Designing a minibinder against a DUF3122 domain-containing protein

The target is a DUF3122 domain-containing protein from the cyanobacterial family Nostocaceae. Its binding site spans a face of β-strands, where hydrophobic side chains lie among polar and positively charged ones, and the neighboring proline-containing loops.

Target sequence: MQLEDTPEEILYRSQEKLNDELGNYWQVILFKRVNSNSNKISSINLRLVGFPGSQELPHPLPLKITTDTGKVLTAPDIFLDEAPAPTIAQYNFKDVLPQLSTQELLIGIPVGKQHFINLSIPKYVVQEWQEIALKS

Starting binder, 75 residues: MRFDDKESAVGYVWGRAASIFVDEESVSDSSLEELLSQIEDLLDNIDLSDSERKMFEEYAAEVRKILEEKERRRR

Modelled complex:
Amino acid sequence: MQLEDTPEEILYRSQEKLNDELGNYWQVILFKRVNSNSNKISSINLRLVGFPGSQELPHPLPLKITTDTGKVLTAPDIFLDEAPAPTIAQYNFKDVLPQLSTQELLIGIPVGKQHFINLSIPKYVVQEWQEIALKS
Amino acid sequence: MRFDDKESAVGYVWGRAASIFVDEESVSDSSLEELLSQIEDLLDNIDLSDSERKMFEEYAAEVRKILEEKERRRR
């Protein structure tokens, strides 16, 4: 009989298909990794996967987040050197997620240094994110 | 699985690939092989635009790379 180790990290995720202001589709994936042994949060990231043939994204540029009250936050770009594909972006949400309410919000996807494509995150998606924030 | 139209097929495979690529280390070999089969079916049977075709070919290459990495670690 051989004892098996517990998984080292647990993954929590929310994945939703959403449209940006131009009508382009994105897979919007919030995912949180928690160390199984310490229950310490290893990472919280937001990944954006653009529809094939859509906008190519420059890196590194930070994501802009505008809350329902007009507060503006930024999330650092994870992809400092390269992304897995030109339509994929990922941002560190570890500091952003605790500052969000459960209301809808707007993300500004950076397509240039001062150019953003806006994507509205509906309330039900933000609620999924907040449920993930509470999990350990 | 059969799809009713191009947009449904593309959307399904795109979304599944996006999900798998977030946590590729934890995904079973059979799930990866199923995704690869779905991408190949799409490439063979659906009239994709050039940009759609290029992206799904890149997805297929990525899945093959993941499977090779997982096989190498088992040796």
């Amino acid at each position: 009989m051989q004892l098996e180790d517990t998984p080292e990290e647990i993954l929590y995720r929310s994945q939703e298909k959403l449209n940006d202001e131009l009508g382009n589709y994105w897979q919007v994936i919030l995912f949180k990794r928690v160390n199984s042994n310490s229950n310490k949060i290893s990472s919280i990231n937001l990944r954006l996967v653009g529809f094939p043939g859509s906008q190519e994204l420059p890196h590194p540029l930070p994501l802009k987040i505008t809350t329902d009250t007009g507060k503006v936050l930024t999330a650092p770009d994870i992809f400092l050197d390269e992304a897995p594909a030109p339509t994929i972006a990922q941002y560190n949400f570890k500091d952003v997620l605790p500052q969000l309410s459960t209301q809808e919000l707007l993300i500004g996807i950076p397509v240039g240094k001062q150019h953003f494509i806006n994507l509205s995150i509906p309330k039900y998606v933000v609620q999924e994110w907040q449920e993930i924030a509470l999990k350990s | 699985m059969r799809f009713d139209d191009k947009e449904s097929a593309v959307g399904y495979v795109w979304g599944r690939a996006a999900s798998i690529f977030v946590d590729e280390e934890s995904v079973s070999d059979s799930s990866l092989e199923e995704l690869l089969s779905q991408i190949e079916d799409l490439l063979d049977n659906i009239d994709l635009s050039d940009s759609e075709r290029k992206m799904f070919e890149e997805y297929a290459a990525e899945v093959r790379k993941i499977l090779e990495e997982k096989e190498r670690r088992r040796r």

The binder's first helix lies across the strands, and its third helix meets the loops around target Pro52 and Thr87. All structures and binding effects here are model predictions, so experiments might show something different. Each mutant is compared with the parent sequence, meaning the best design up to that point.

Q: Does changing binder alanine 18 to glutamate strengthen or weaken the complex?

A: It weakens the predicted complex. Ala18, in the first helix, rests against target Gln27 and Val49, whereas the mutant cannot be placed reliably on the target. A longer, charged side chain probably fits poorly in this close, partly hydrophobic spot. Alanine stays.

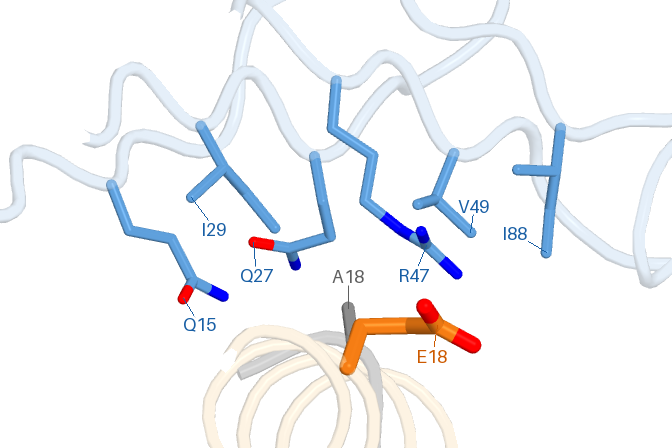
Alanine 18 to glutamate near target Gln27 and Val49, with the old side chain in gray, the new one in orange and target residues in blue. Throughout, dashed lines are the polar contacts of just the one model drawn; some don't hold up in repeat predictions, and the text doesn't count them.

Q: Is the mutant taking binder glycine 11 to aspartate better, worse or the same as the parent sequence for binding?

A: Better, by prediction. Gly11, in the first helix, has no lasting contact with the target, but Asp11 forms a salt bridge with target Lys17. This charge pair appears to outweigh the loss of a hydrogen bond from binder Trp14 to the backbone of target Gly50. Asp11 joins the parent sequence.

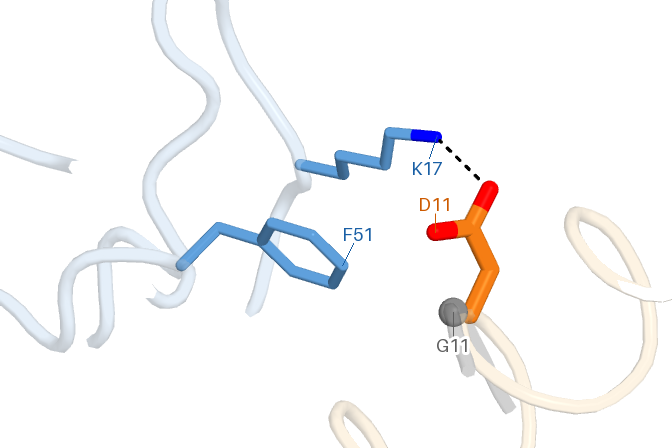
Glycine 11 to aspartate, with target Lys17 and Phe51.

Q: How does changing binder glutamate 62 to valine stack up against the parent sequence?

A: It falls behind in predicted binding. Neither residue keeps contact with the target from this third-helix position, so the contacts do not explain the result. Valine's low preference for helices may contribute. Glutamate stays.

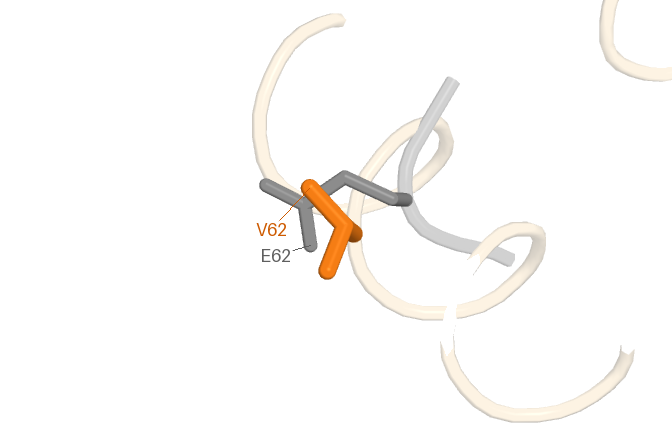
Glutamate 62 to valine, with no target residue near enough to draw.

Q: Is binding lower or higher after changing binder methionine 55 to phenylalanine?

A: Much lower, as modelled. Both side chains lean on target Pro52 from the third helix. The mutant even adds contacts, from binder Trp14 to target Gly50 and Pro52 and from binder Val22 to target Leu11, which leaves the large drop unexplained. The substitution is discarded.

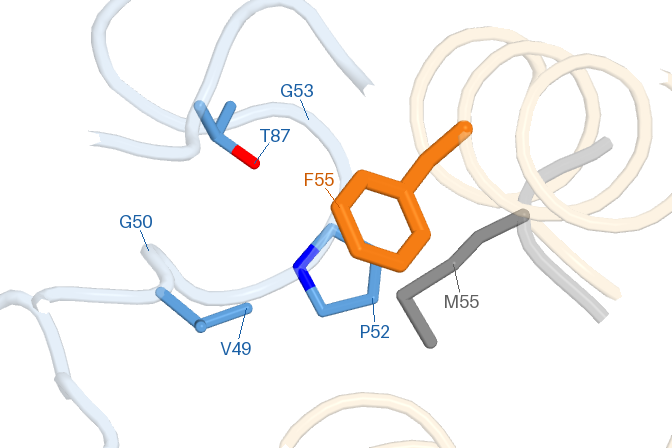
Methionine 55 to phenylalanine, with target Pro52, Gly53 and Thr87.

Q: Would changing binder valine 22 to isoleucine disrupt binding?

A: Yes, severe disruption is predicted. Either residue, late in the first helix, nestles against target Ile29 and Phe31 and hydrogen-bonds through its backbone to target Arg33. With the contacts unchanged, one can only infer that this hydrophobic patch has little room for an extra carbon. Valine stays.

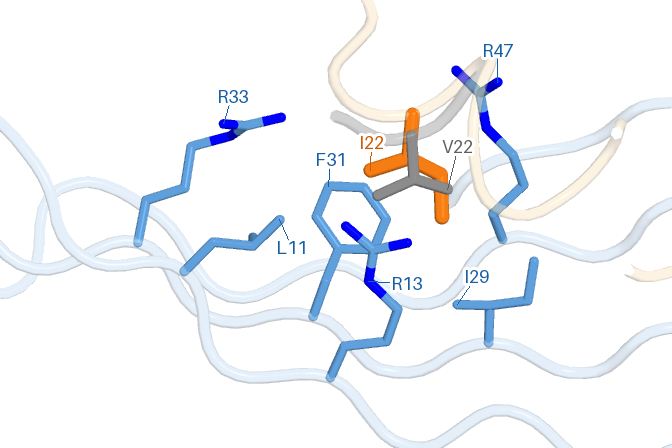
Valine 22 to isoleucine, with target Ile29, Phe31 and Arg33.

Q: Does changing binder serine 26 to histidine strengthen or weaken the complex?

A: It does neither, to judge by the prediction. Ser26 sits in a loop with no regular target partner. His26 hydrogen-bonds to the backbone of target Glu9, and binder Val22 gains contact with target Arg47. A peripheral hydrogen bond may be worth little when water can serve equally well. Serine stays.

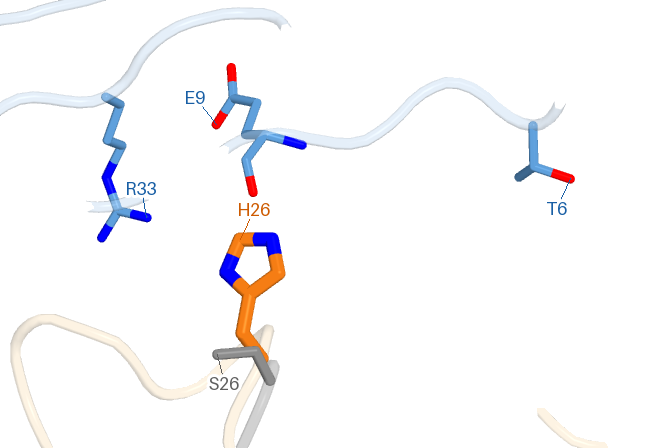
Serine 26 to histidine, with target Thr6, Glu9 and Arg33.

Q: Is binding better, worse or the same on changing binder tryptophan 14 to arginine?

A: Far worse, as computed. From the first helix, Trp14 lies against target Lys17, Tyr25, Trp26, Gln27, Val49, Gly50 and Phe51. The arginine mutant finds no dependable binding position. It probably cannot replace the broad indole surface, and it would bring positive charge near target Lys17. Tryptophan stays.

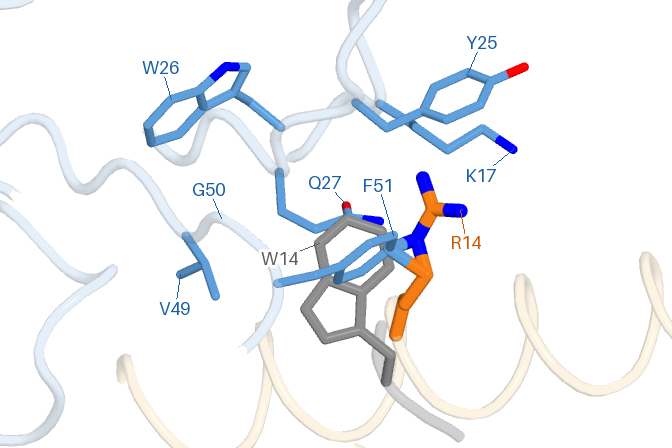
Tryptophan 14 to arginine, with target Lys17, Tyr25, Gln27 and Phe51.

Q: How does changing binder glycine 15 to proline compare with the parent sequence?

A: It lands far behind in modelled binding. The backbone hydrogen bond to target Gln15 survives, but binder Ser19 loses its backbone hydrogen bond to target Arg13, and binder Glu52 leaves target Pro52. Binder Trp14 gains contacts with target Gly50 and Pro52, as does binder Phe21 with target Ile88. This reshuffling suggests that proline distorts the first helix. Glycine stays.

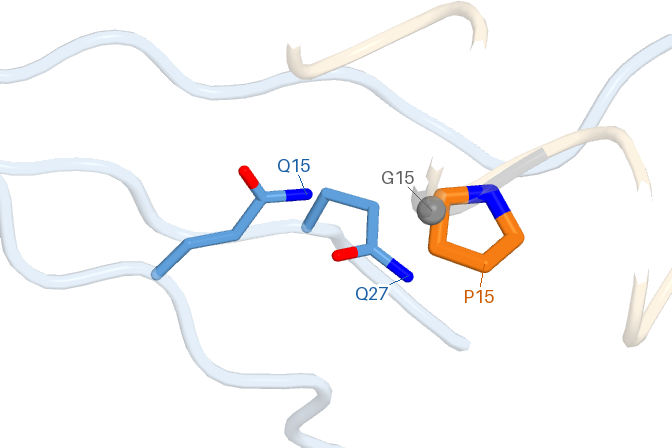
Glycine 15 to proline, with target Gln15 and Gln27.

Q: Is binding lower or higher after changing binder tyrosine 59 to arginine?

A: It is predicted to be much lower. Tyr59, in the third helix, only grazes target Val49, and Arg59 only grazes target Ala85. Such faint contacts do not account for the drop, though tyrosine may help hold the binder in shape. The parent sequence is unchanged.

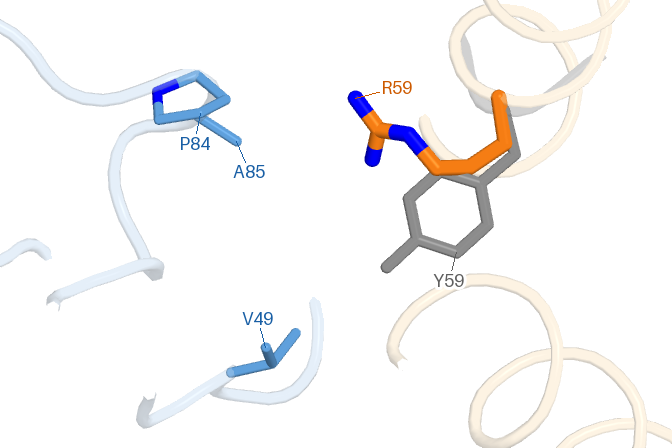
Tyrosine 59 to arginine, with target Val49, Pro84 and Ala85.

Q: Would changing binder tyrosine 59 to lysine disrupt binding?

A: Yes, modelled binding is badly disrupted. Tyrosine's light touch on target Val49 gives way to a complex with no trustworthy arrangement. Like arginine, lysine replaces a rigid ring with a flexible, positive chain, which may suit these largely nonpolar surroundings poorly. Tyrosine stays.

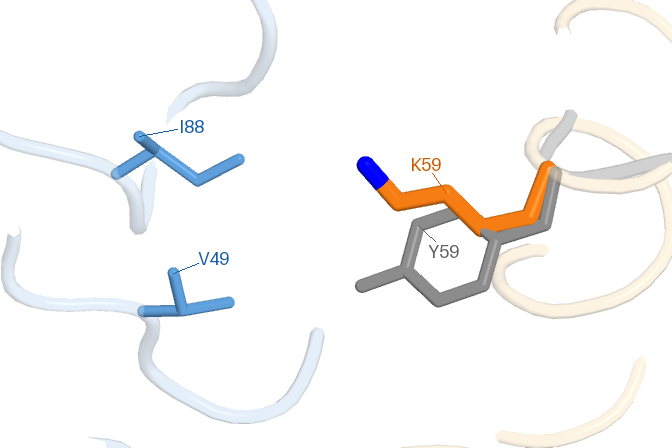
Tyrosine 59 to lysine, with target Val49 and Ile88.

Q: Does changing binder tyrosine 59 to phenylalanine strengthen or weaken the complex?

A: It greatly weakens the computed complex. Phe59 brushes target Val49, as tyrosine does, and also target Ala85 and Ile88. Since only the hydroxyl is removed, neither added charge nor a missing ring can explain every loss at this position. The hydroxyl seems to matter, although it shows no hydrogen bond to the target. Tyrosine again stays.

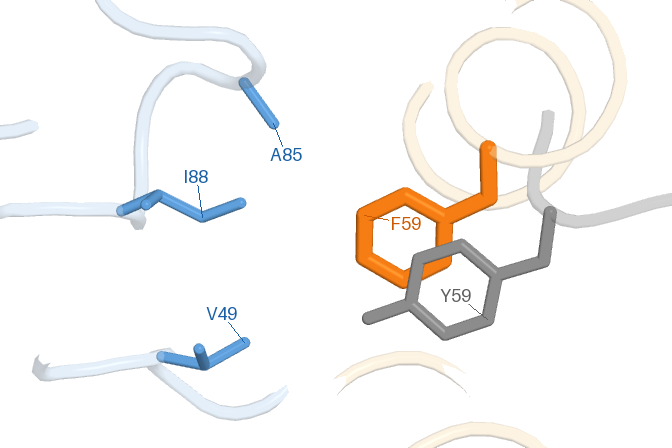
Tyrosine 59 to phenylalanine, with target Val49, Ala85 and Ile88.

Q: Is the mutant taking binder methionine 55 to histidine better, worse or the same as the parent sequence?

A: Far better in predicted binding. Met55 rests only on target Pro52, while His55 fits against target Pro52, Gly53, Glu56, Pro86 and Thr87, hydrogen-bonding to Glu56 and the backbone of Gly53. Binder Trp14 gains hydrogen bonds to the backbone of target Val49 and Gly50, plus contact with target Pro52, from which binder Glu52 eases away.

Given phenylalanine's poor showing here, the benefit probably comes from a compact, polar ring that can span both target loops and satisfy their hydrogen-bonding groups. His55 joins Asp11 in the parent sequence.

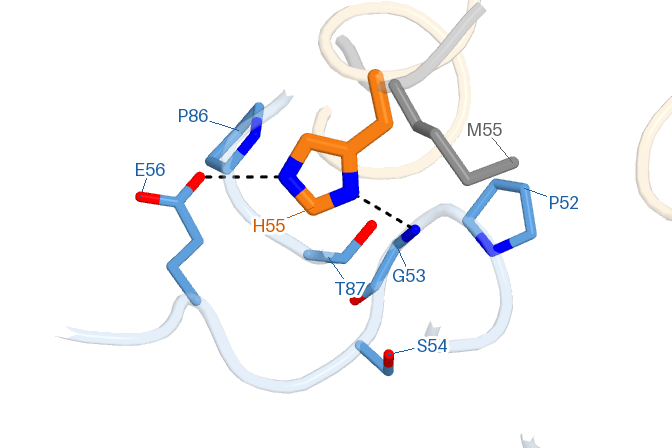
Methionine 55 to histidine, with the old binder laid onto the new pose beside target Pro52, Gly53, Glu56, Pro86 and Thr87.

Q: How does changing binder aspartate 4 to lysine stack up against the parent sequence?

A: Roughly level in computed binding. Neither residue engages the target from this loop near the start of the chain, which likely explains why reversing the charge matters so little. Aspartate stays.

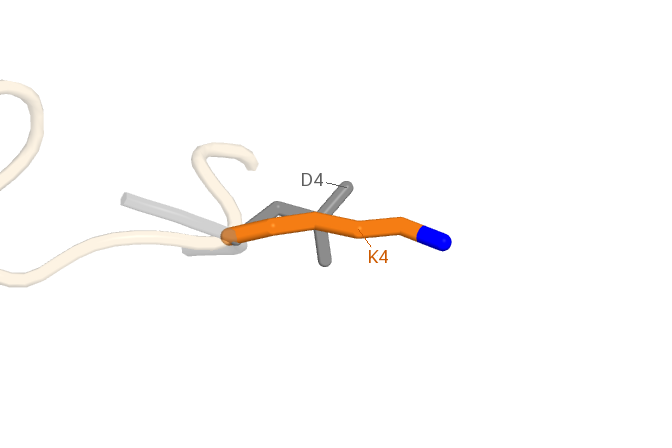
Aspartate 4 to lysine, with no target residue close enough to show.

Q: Is binding lower or higher after changing binder glutamate 52 to tyrosine?

A: Lower, by prediction. Glu52, in the third helix, skims target Pro52 and Gly53, while Tyr52 presses against both and against target Phe51. However, binder Ser51 loses its hydrogen bond to the backbone of target Gly53, and binder Tyr59 loses its packing against target Pro52. The bulky ring may gain its contacts by displacing its neighbors. Glutamate stays.

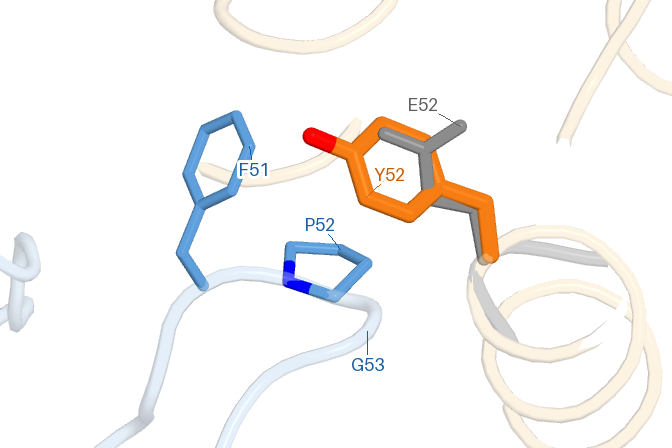
Glutamate 52 to tyrosine, with target Phe51, Pro52 and Gly53.

Q: Would changing binder tryptophan 14 to asparagine disrupt binding?

A: Yes, a large loss is expected. Tryptophan's broad packing and its hydrogen bonds to the target backbone shrink to glancing contacts with target Gln27 and Val49 through Pro52. Binder Phe21 loses its backbone hydrogen bond to target Arg47, and binder Ser51 lets go of target Gly53, although binder Asp11 gains packing against target Lys17. Together with the arginine result, this suggests that the site needs a large aromatic surface. Tryptophan stays.

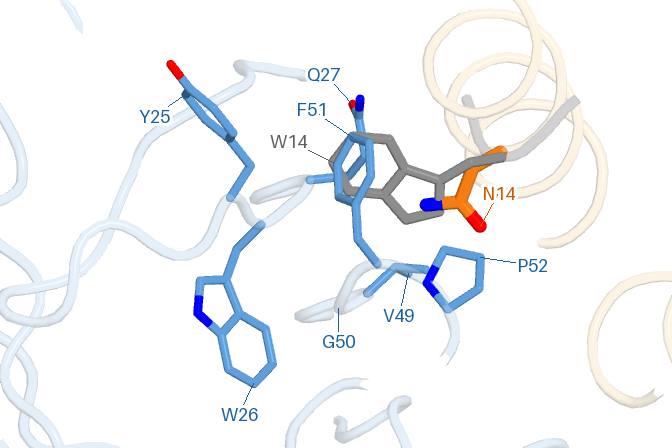
Tryptophan 14 to asparagine, with target Gln27, Val49, Gly50, Phe51 and Pro52.

Q: Does changing binder glutamate 52 to arginine strengthen or weaken the complex?

A: Neither, as predicted binding is about the same. Arg52 settles against target Phe51 and Pro52, where glutamate only skims the loop. Unlike tyrosine, it costs no neighboring contacts, perhaps because it is flexible, but the added packing brings no clear benefit. Glutamate stays.

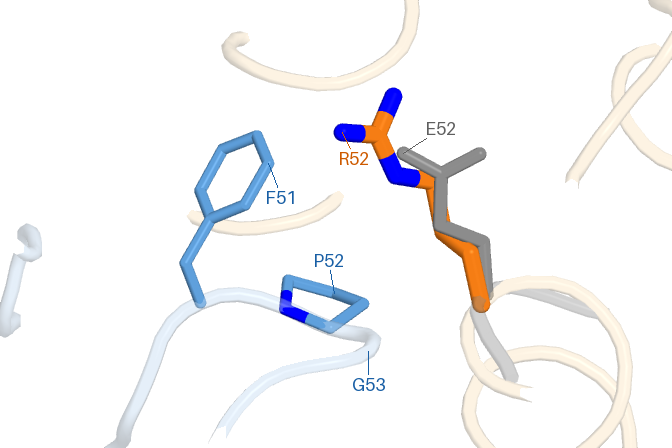
Glutamate 52 to arginine, with target Phe51, Pro52 and Gly53.

Q: Is binding better, worse or the same on changing binder tyrosine 59 to histidine?

A: Far worse, as modelled. In the current parent sequence, Tyr59 lies against target Pro52 and Ala85, whereas His59 holds no contact. Hydrogen bonds also vanish from binder Trp14, Phe21 and Ser51 to target Val49, Arg47 and Gly53, respectively. Tyrosine's ring and hydroxyl together may help seat both helices, and it stays.

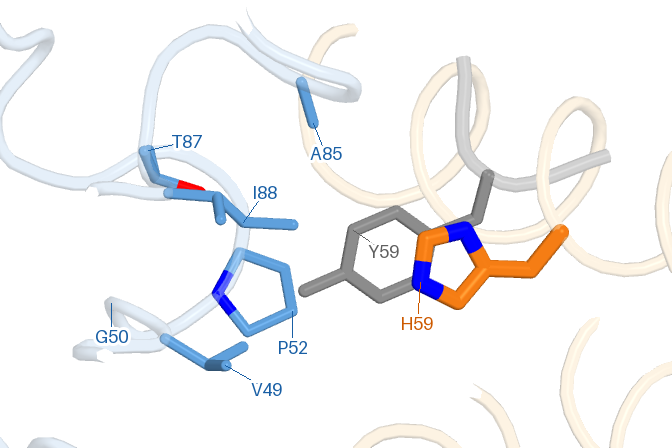
Tyrosine 59 to histidine, with target Val49, Pro52 and Ala85.

The best design overall carries glycine 11 to aspartate and methionine 55 to histidine. It is predicted to bind far better than the starting binder, and its interface is modelled with confidence.

Final sequence: MRFDDKESAVDYVWGRAASIFVDEESVSDSSLEELLSQIEDLLDNIDLSDSERKHFEEYAAEVRKILEEKERRRR

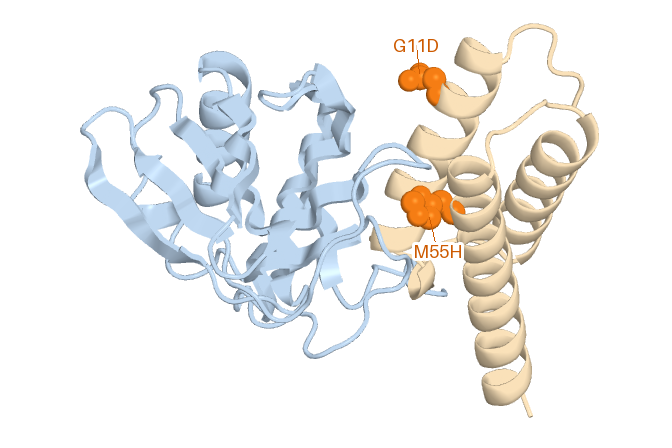
The final complex, with the target in pale blue, the binder in pale orange and the substituted side chains, Asp11 and His55, as orange spheres.

Against this target, the predictions favor a first helix anchored by binder Trp14, which covers the surface around target Tyr25, Gln27 and Phe51 and hydrogen-bonds to the target backbone. They favor aspartate at binder position 11, opposite target Lys17, small residues at binder positions 15 and 18, and valine at binder position 22 against target Ile29 and Phe31. In the binder's third helix, they favor histidine at 55, hydrogen-bonding to target Gly53 and Glu56, and tyrosine at 59 over every replacement tried.

The predictions argue against proline at binder position 15, glutamate at 18, tyrosine at 52, phenylalanine at 55 and valine at 62, and against even conservative substitutions at 22 and 59. Binder positions 4, 26 and 52 tolerate lysine, histidine and arginine, respectively, without predicted gain. Extra contact alone is a poor guide here, since both favored substitutions pair a polar side chain with a complementary target group while keeping the tryptophan anchor in place.